# Side-chain replacements in a minibinder against 8-oxo-dGTP diphosphatase

The target is 8-oxo-dGTP diphosphatase from a gammaproteobacterium, an enzyme that hydrolyses an oxidised nucleotide before it can enter DNA.

Target sequence: MNINEKFLQVVIGIIGNSKGEFLLSTRHTKPIYNDYLEFPGGKVKSSETNEDALIRELREEITISAEEFYAMDSIVYQYDNLDVELHPYRVISYSGKPVANEEEDIIWVSKKCLEEKKILPGSVAVIYDLLS

Starting sequence of the 80-residue binder: MSEAEKAAEMLKELSKKMSKEDFNKLIADVAKQLAEANKRRPLTKDEAGKKAMKTIVKFLARHGLSESLRLVLRLVLRWQ

Computed backbone of the complex, before any changes:
């Protein structure tokens, strides 16, 4: 039996630019997280792979088609009484220009500015791996 | 700073922020993970430091210790 059957499966895309900034999103479905940032992504549907979910979520949320990407180590974390298994992907190339849909904003955040931002815990753990 | 020195600083700062109970559990997990890794292949001090810090971050995330995770991010950014 797969132990991750009890964990919500989530994919995220780690997108950088030539200035060394990371793309983060303000999309929030609950008021208490309105100030929080996270990497773009979302839940994996039962009918798709993690990679399919990544491509679909990035297209839906920020209007890009991911082309080259690779998996980073997964991270298990607790969020809002849910156990989440986070599957981060470093996105190497994509087509399109990142533009958020109507319900969210995206921002490019420099390493130096990351401390000033409220970031969801799963995304913080990923940032540690990126910076280390 | 060496990786061993970074790990020591991280644990020092976390001991100030975390409850005694949570910190003791963290330390036990780090010790266990280092011992298991060292059985397979002896680690240098810096390899042990990197392993310890990775274990710390995974522990904090797994247990929903968001304020402690923010402290860790702050330390890592300071080291940049």
């Amino acid at each position: 039996m797969n132990i991750n059957e009890k964990f919500l499966q989530v994919v995220i895309g780690i997108i950088g630019n030539s200035k060394g900034e990371f793309l983060l999103s303000t999309r929030h479905t609950k008021p208490i997280y309105n100030d929080y940032l996270e990497f773009p992504g979302g839940k994996v549907k039962s009918s798709e792979t993690n990679e399919d979910a990544l491509i679909r979520e990035l297209r839906e949320e920020i209007t890009i088609s991911a082309e080259e990407f690779y998996a980073m180590d997964s991270i298990v974390y607790q969020y809002d009484n849910l156990d989440v298994e986070l599957h981060p992907y470093r996105v190497i190339s994509y087509s399109g220009k990142p533009v958020a849909n109507e319900e969210e904003d995206i921002i490019w955040v420099s390493k130096k500015c990351l401390e000033e931002k409220k970031i969801l815990p799963g995304s913080v753990a990923v940032i540690y791996d990126l910076l280390s | 700073m060496s990786e061993a020195e970074k790990a020591a600083e991280m644990l020092k700062e976390l001991s100030k922020k975390m409850s005694k109970e949570d910190f003791n559990k963290l330390i036990a997990d780090v010790a266990k993970q280092l011992a298991e890794a060292n059985k397979r292949r002896p680690l240098t001090k810096d390899e042990a430091g990197k392993k310890a810090m990775k274990t710390i971050v995974k522990f904090l995330a797994r247990h929903g210790l968001s304020e402690s995770l923010r402290l860790v991010l702050r330390l890592v950014l300071r080291w940049q």

The site combines a strand, including target Ile75 to Tyr77, with a largely hydrophobic helical surface between Lys111 and Leu131. The binder meets it with its third and fourth helices. All structures and binding effects described here are computed, and none is measured. Each design is compared with the parent, the best design up to that point.

## V76F

After V76F, the binder is predicted to hold the target about as tightly as the parent does. Binder Val76, in the fourth helix, rests against target Tyr128 and Leu131, and phenylalanine also reaches Ser132. Losses elsewhere may offset this: binder Leu73 leaves target Ile127, binder Leu77 leaves Leu131, and binder Arg74 loses its salt bridge to Glu115. The parent stands.

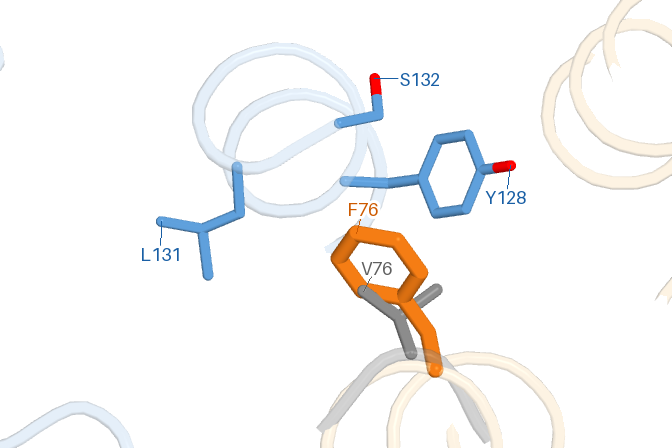
V76F beside target Tyr128, Leu131 and Ser132, with the old side chain in gray, the new one in orange and target residues in blue. The close-ups each come from a single predicted structure, whose polar contacts are dashed; the discussion ignores those that don't recur across predictions.

## L69R

After L69R, the binder likely binds far more loosely. Binder Leu69, in the fourth helix, covers target Pro121 and Val124. The arginine variant cannot be placed reliably, so its contacts are unknown, but a charge probably suits this nonpolar patch poorly. Leucine stays.

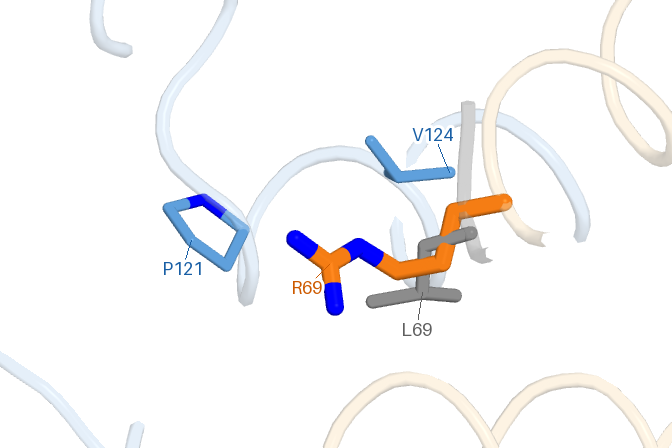
L69R with target Pro121 and Val124.

## A61L

The replacement A61L helps predicted binding. In the third helix, binder Ala61 touches target Tyr77 and forms a backbone hydrogen bond with Gln78. Leucine gives up that bond but spans target Ile75, Tyr77 and Pro121. Burying this nonpolar surface apparently outweighs the loss, even though binder Arg62 also stops packing against target Val76 and binder Arg74 loses its Glu115 salt bridge. This design becomes the parent.

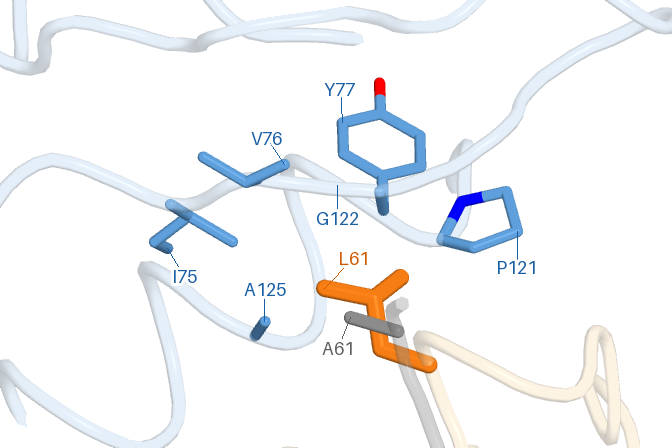
A61L among target Ile75, Tyr77, Pro121 and their neighbours.

## V76F with Leu61 present

On the new parent, the V76F variant probably binds much less strongly. The ring again adds target Ser132 to Tyr128 and Leu131, and again binder Leu77 loses target Leu131. These contacts do not explain why a previously neutral replacement is now costly; perhaps the fit with Leu61 leaves less room to adjust. Valine is kept.

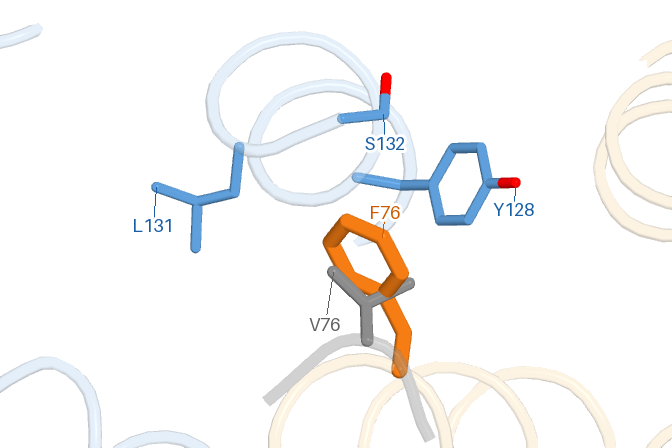
V76F in the Leu61 background, with target Tyr128, Leu131 and Ser132.

## T44S

Under T44S, the computed affinity barely moves. Binder position 44 lies in a loop, where neither threonine nor serine makes lasting contact with the target, so the missing methyl group presumably matters little. The parent is unchanged.

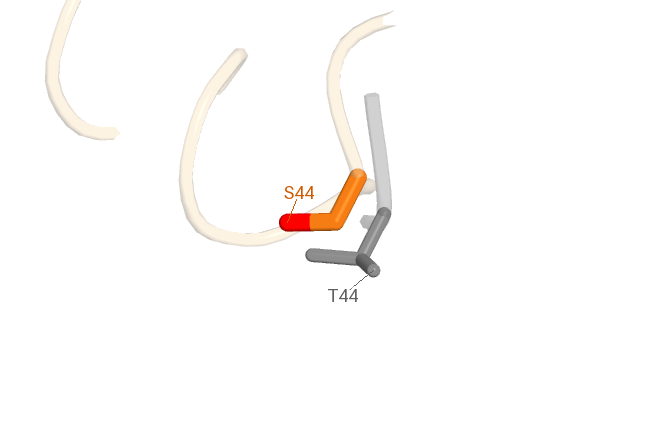
T44S, with no target residue near enough to be drawn.

## L69M

L69M is notable because it greatly impairs predicted binding. Methionine keeps target Val124 but exchanges Pro121 for Ala125. Hydrophobicity alone therefore seems insufficient at binder position 69, where leucine's branched end may be needed to cover the proline ring. The replacement is dropped.

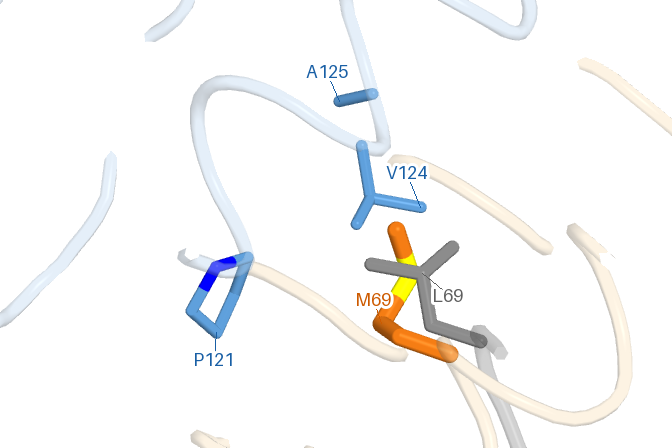
L69M with target Pro121, Val124 and Ala125.

## L73V

After L73V, the binder is expected to grip the target far more loosely than the parent does. Binder Leu73, a helical turn beyond Leu69, contacts target Val124 and Ile127. The shorter valine reaches only Val124, probably leaving a gap in the hydrophobic interface. Leucine is retained.

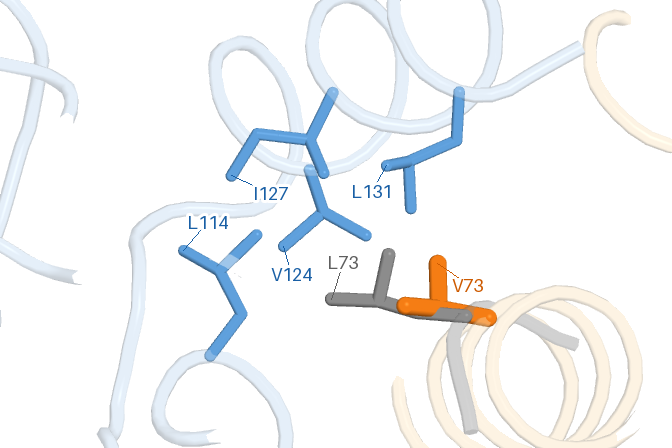
L73V with target Leu114, Val124, Ile127 and Leu131.

## L73F

With L73F, the binder likely binds much more weakly. Phenylalanine keeps target Val124 and Ile127 and adds Leu114 and Ile119, but binder Leu77 loses target Leu131. The ring may crowd its neighbours, which, together with the valine result, suggests a space sized for leucine. The parent stands.

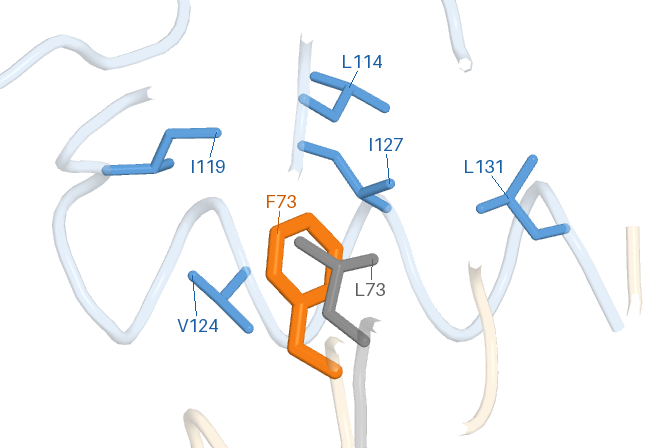
L73F among target Leu114, Ile119, Val124, Ile127 and Leu131.

## L61F

The replacement L61F severely hurts predicted binding. Phenylalanine preserves leucine's contacts with target Ile75, Tyr77 and Pro121 and extends to Gly122 and Ala125. These small residues leave the target's helix backbone close by, so the added contacts may reflect crowding. Leucine stays.

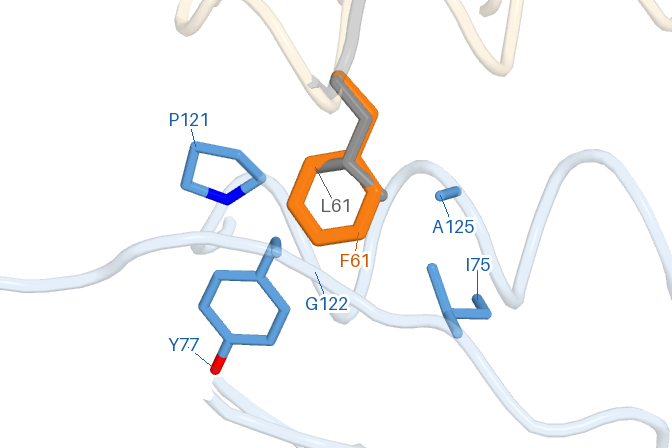
L61F among target Ile75, Tyr77, Pro121, Gly122 and Ala125.

## L61I

The L61I variant probably binds far less strongly. Isoleucine keeps target Tyr77 and gains Ala125 but misses Ile75 and Pro121, while binder Val57 loses its own contact with Ala125. Because the isomers are equal in size, branching next to the backbone is the likely difficulty. The variant is set aside.

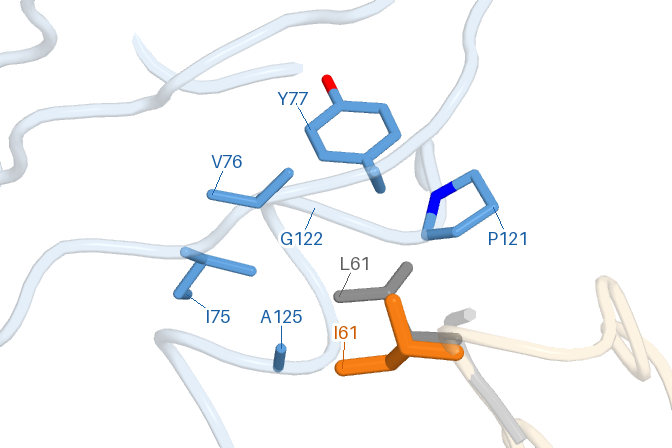
L61I with target Ile75, Tyr77, Pro121, Ala125 and nearby residues.

## K58R

Under K58R, predicted affinity rises. Binder Lys58, in the third helix, has no persistent partner on the target. Arginine lies against target Ile75 and forms a salt bridge with Asp129, plausibly because its longer side chain and broad charged tip can serve both. This design becomes the parent.

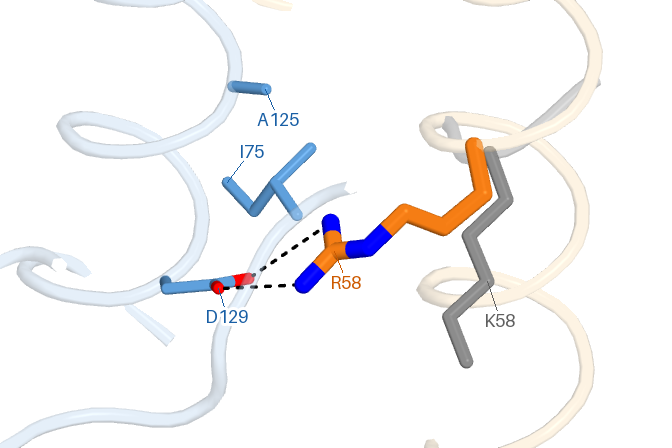
K58R with target Ile75, Ala125 and Asp129.

## R70Y

R70Y is notable because it improves modelled binding. Binder Arg70, in the fourth helix, does not steadily engage the target. Tyrosine contacts target Val124 and hydrogen-bonds to the backbone of Ile119, in a loop. A nonpolar ring with a polar tip seems well suited to a hydrophobic surface bordered by accessible backbone. The replacement is carried forward with Arg58 and Leu61.

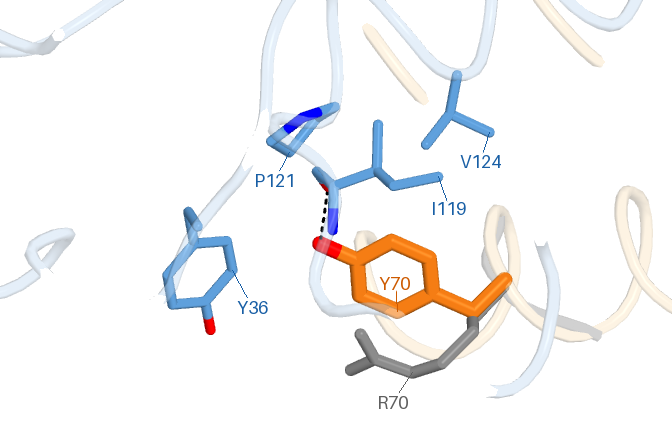
R70Y with target Tyr36, Ile119, Pro121 and Val124.

## L61M

After L61M, the binder is predicted to hold the target much less tightly than the parent does. In this parent, binder Leu61 sits against target Tyr77, Pro121 and Gly122. Methionine adds Ile75 and Ala125, so lost contacts cannot explain the result. Like phenylalanine and isoleucine, it touches Ala125, which may signal a poorer fit. Leucine is kept.

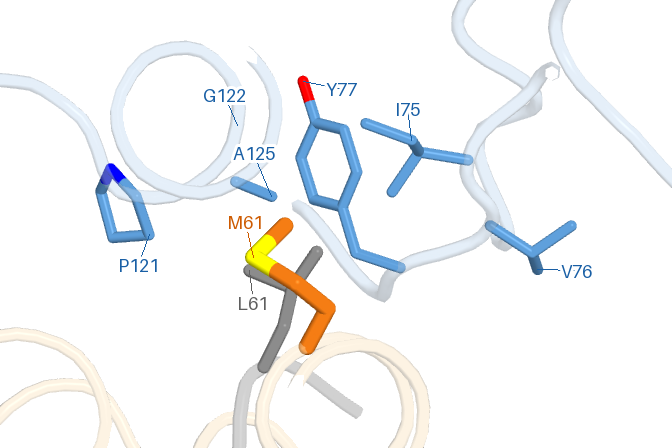
L61M among target Ile75, Tyr77, Pro121, Gly122 and Ala125.

## R78S

After R78S, the binder likely binds much as before. Binder position 78 belongs to the fourth helix, but neither residue there contacts the target consistently, so the positive charge appears dispensable. The parent keeps its arginine.

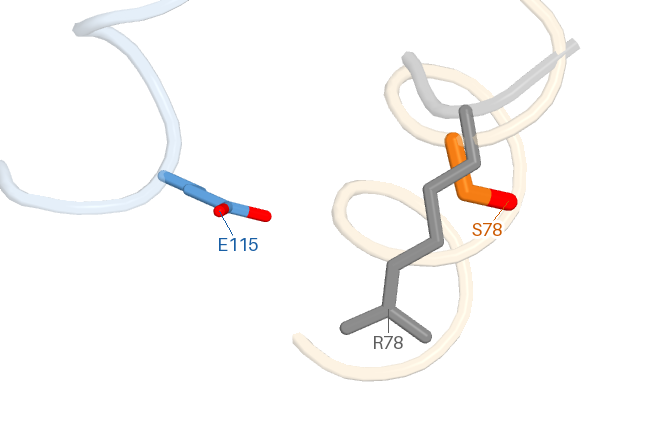
R78S with target Glu115.

## L69I

The replacement L69I hurts predicted binding. Isoleucine retains target Val124 but, like methionine, loses Pro121. This supports the inference that leucine's shape lets it cover both at once. The parent is unchanged.

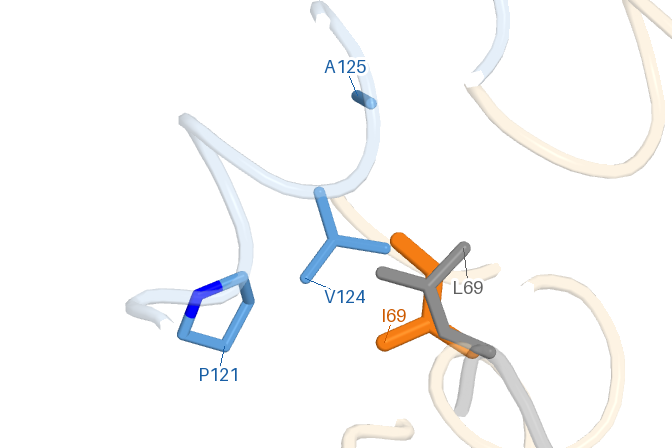
L69I with target Pro121, Val124 and Ala125.

## L61K

The L61K variant probably binds far more weakly. No dependable bound arrangement emerges for it. In leucine's place, lysine would presumably bury a charge among target Tyr77, Pro121 and Gly122, none of which can neutralise it. The replacement is dropped.

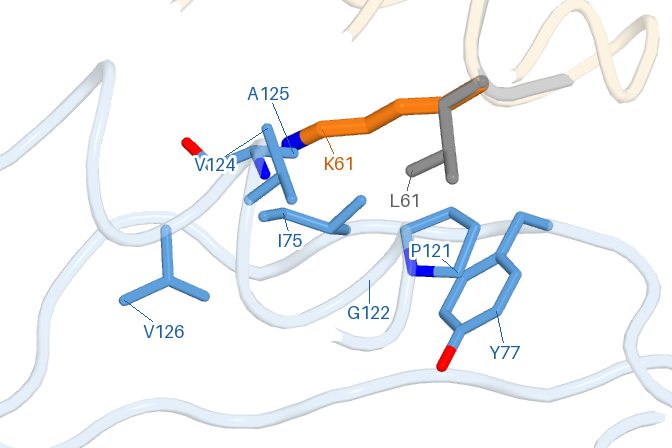
L61K laid onto the earlier design's pose, near target Ile75, Tyr77, Pro121, Gly122 and Ala125.

## V57M

Under V57M, computed affinity falls sharply. Binder Val57, in the third helix, sits against target Ala125 and Tyr128. Methionine keeps Tyr128 but trades Ala125 for Val124, and binder Leu61 loses target Gly122. The longer chain may disturb how the helix seats. Valine stays.

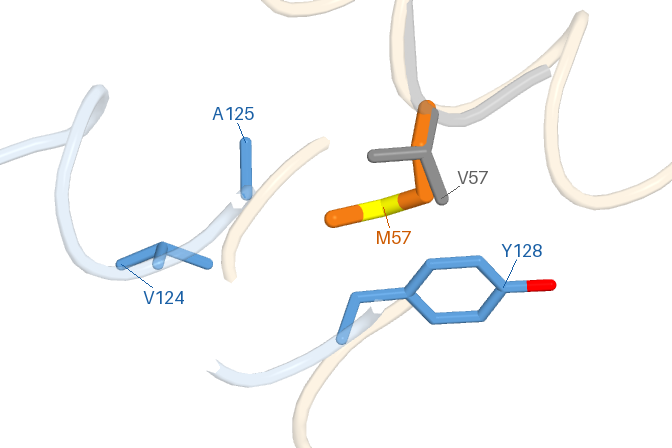
V57M with target Val124, Ala125 and Tyr128.

## The resulting design

The best design carries K58R, A61L and R70Y. It is predicted to bind far better than the starting design, and its interface is modelled with confidence.

Final sequence: MSEAEKAAEMLKELSKKMSKEDFNKLIADVAKQLAEANKRRPLTKDEAGKKAMKTIVRFLLRHGLSESLYLVLRLVLRWQ

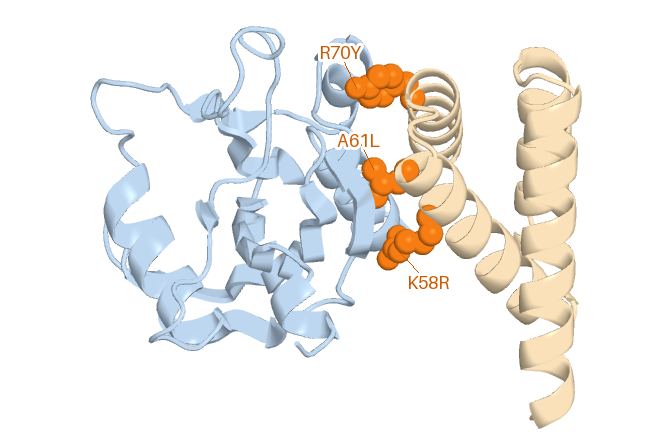
The final complex, with the target in pale blue, the binder in pale orange and side chains that differ from the start as orange spheres.

## What the target asks of a binder

The predictions favor a closely fitted hydrophobic core. Leucine is preferred at binder position 61, against target Tyr77, Pro121 and Gly122; at 69, across Pro121 and Val124; and at 73, on Val124 and Ile127. Compact valines suit position 57, against target Ala125 and Tyr128, and position 76, against Tyr128 and Leu131.

Around this core, they favor arginine at binder position 58, pairing with target Asp129, and tyrosine at 70, reaching the backbone of target Ile119. The modelled interface also includes the salt bridge from binder Lys54 to target Asp73 and the contacts of binder Arg74, Leu77 and Gln80 with target Leu114, Glu115 and Leu131, though these positions are not varied here. Binder positions 44 and 78 tolerate serine without predicted gain.

The predictions argue against positive charge at binder positions 61 and 69, phenylalanine at 61, 73 and (with Leu61 present) 76, methionine at 57, 61 and 69, and β-branched substitutes for the core leucines. Within the core, a matching shape appears to matter more than touching additional target residues.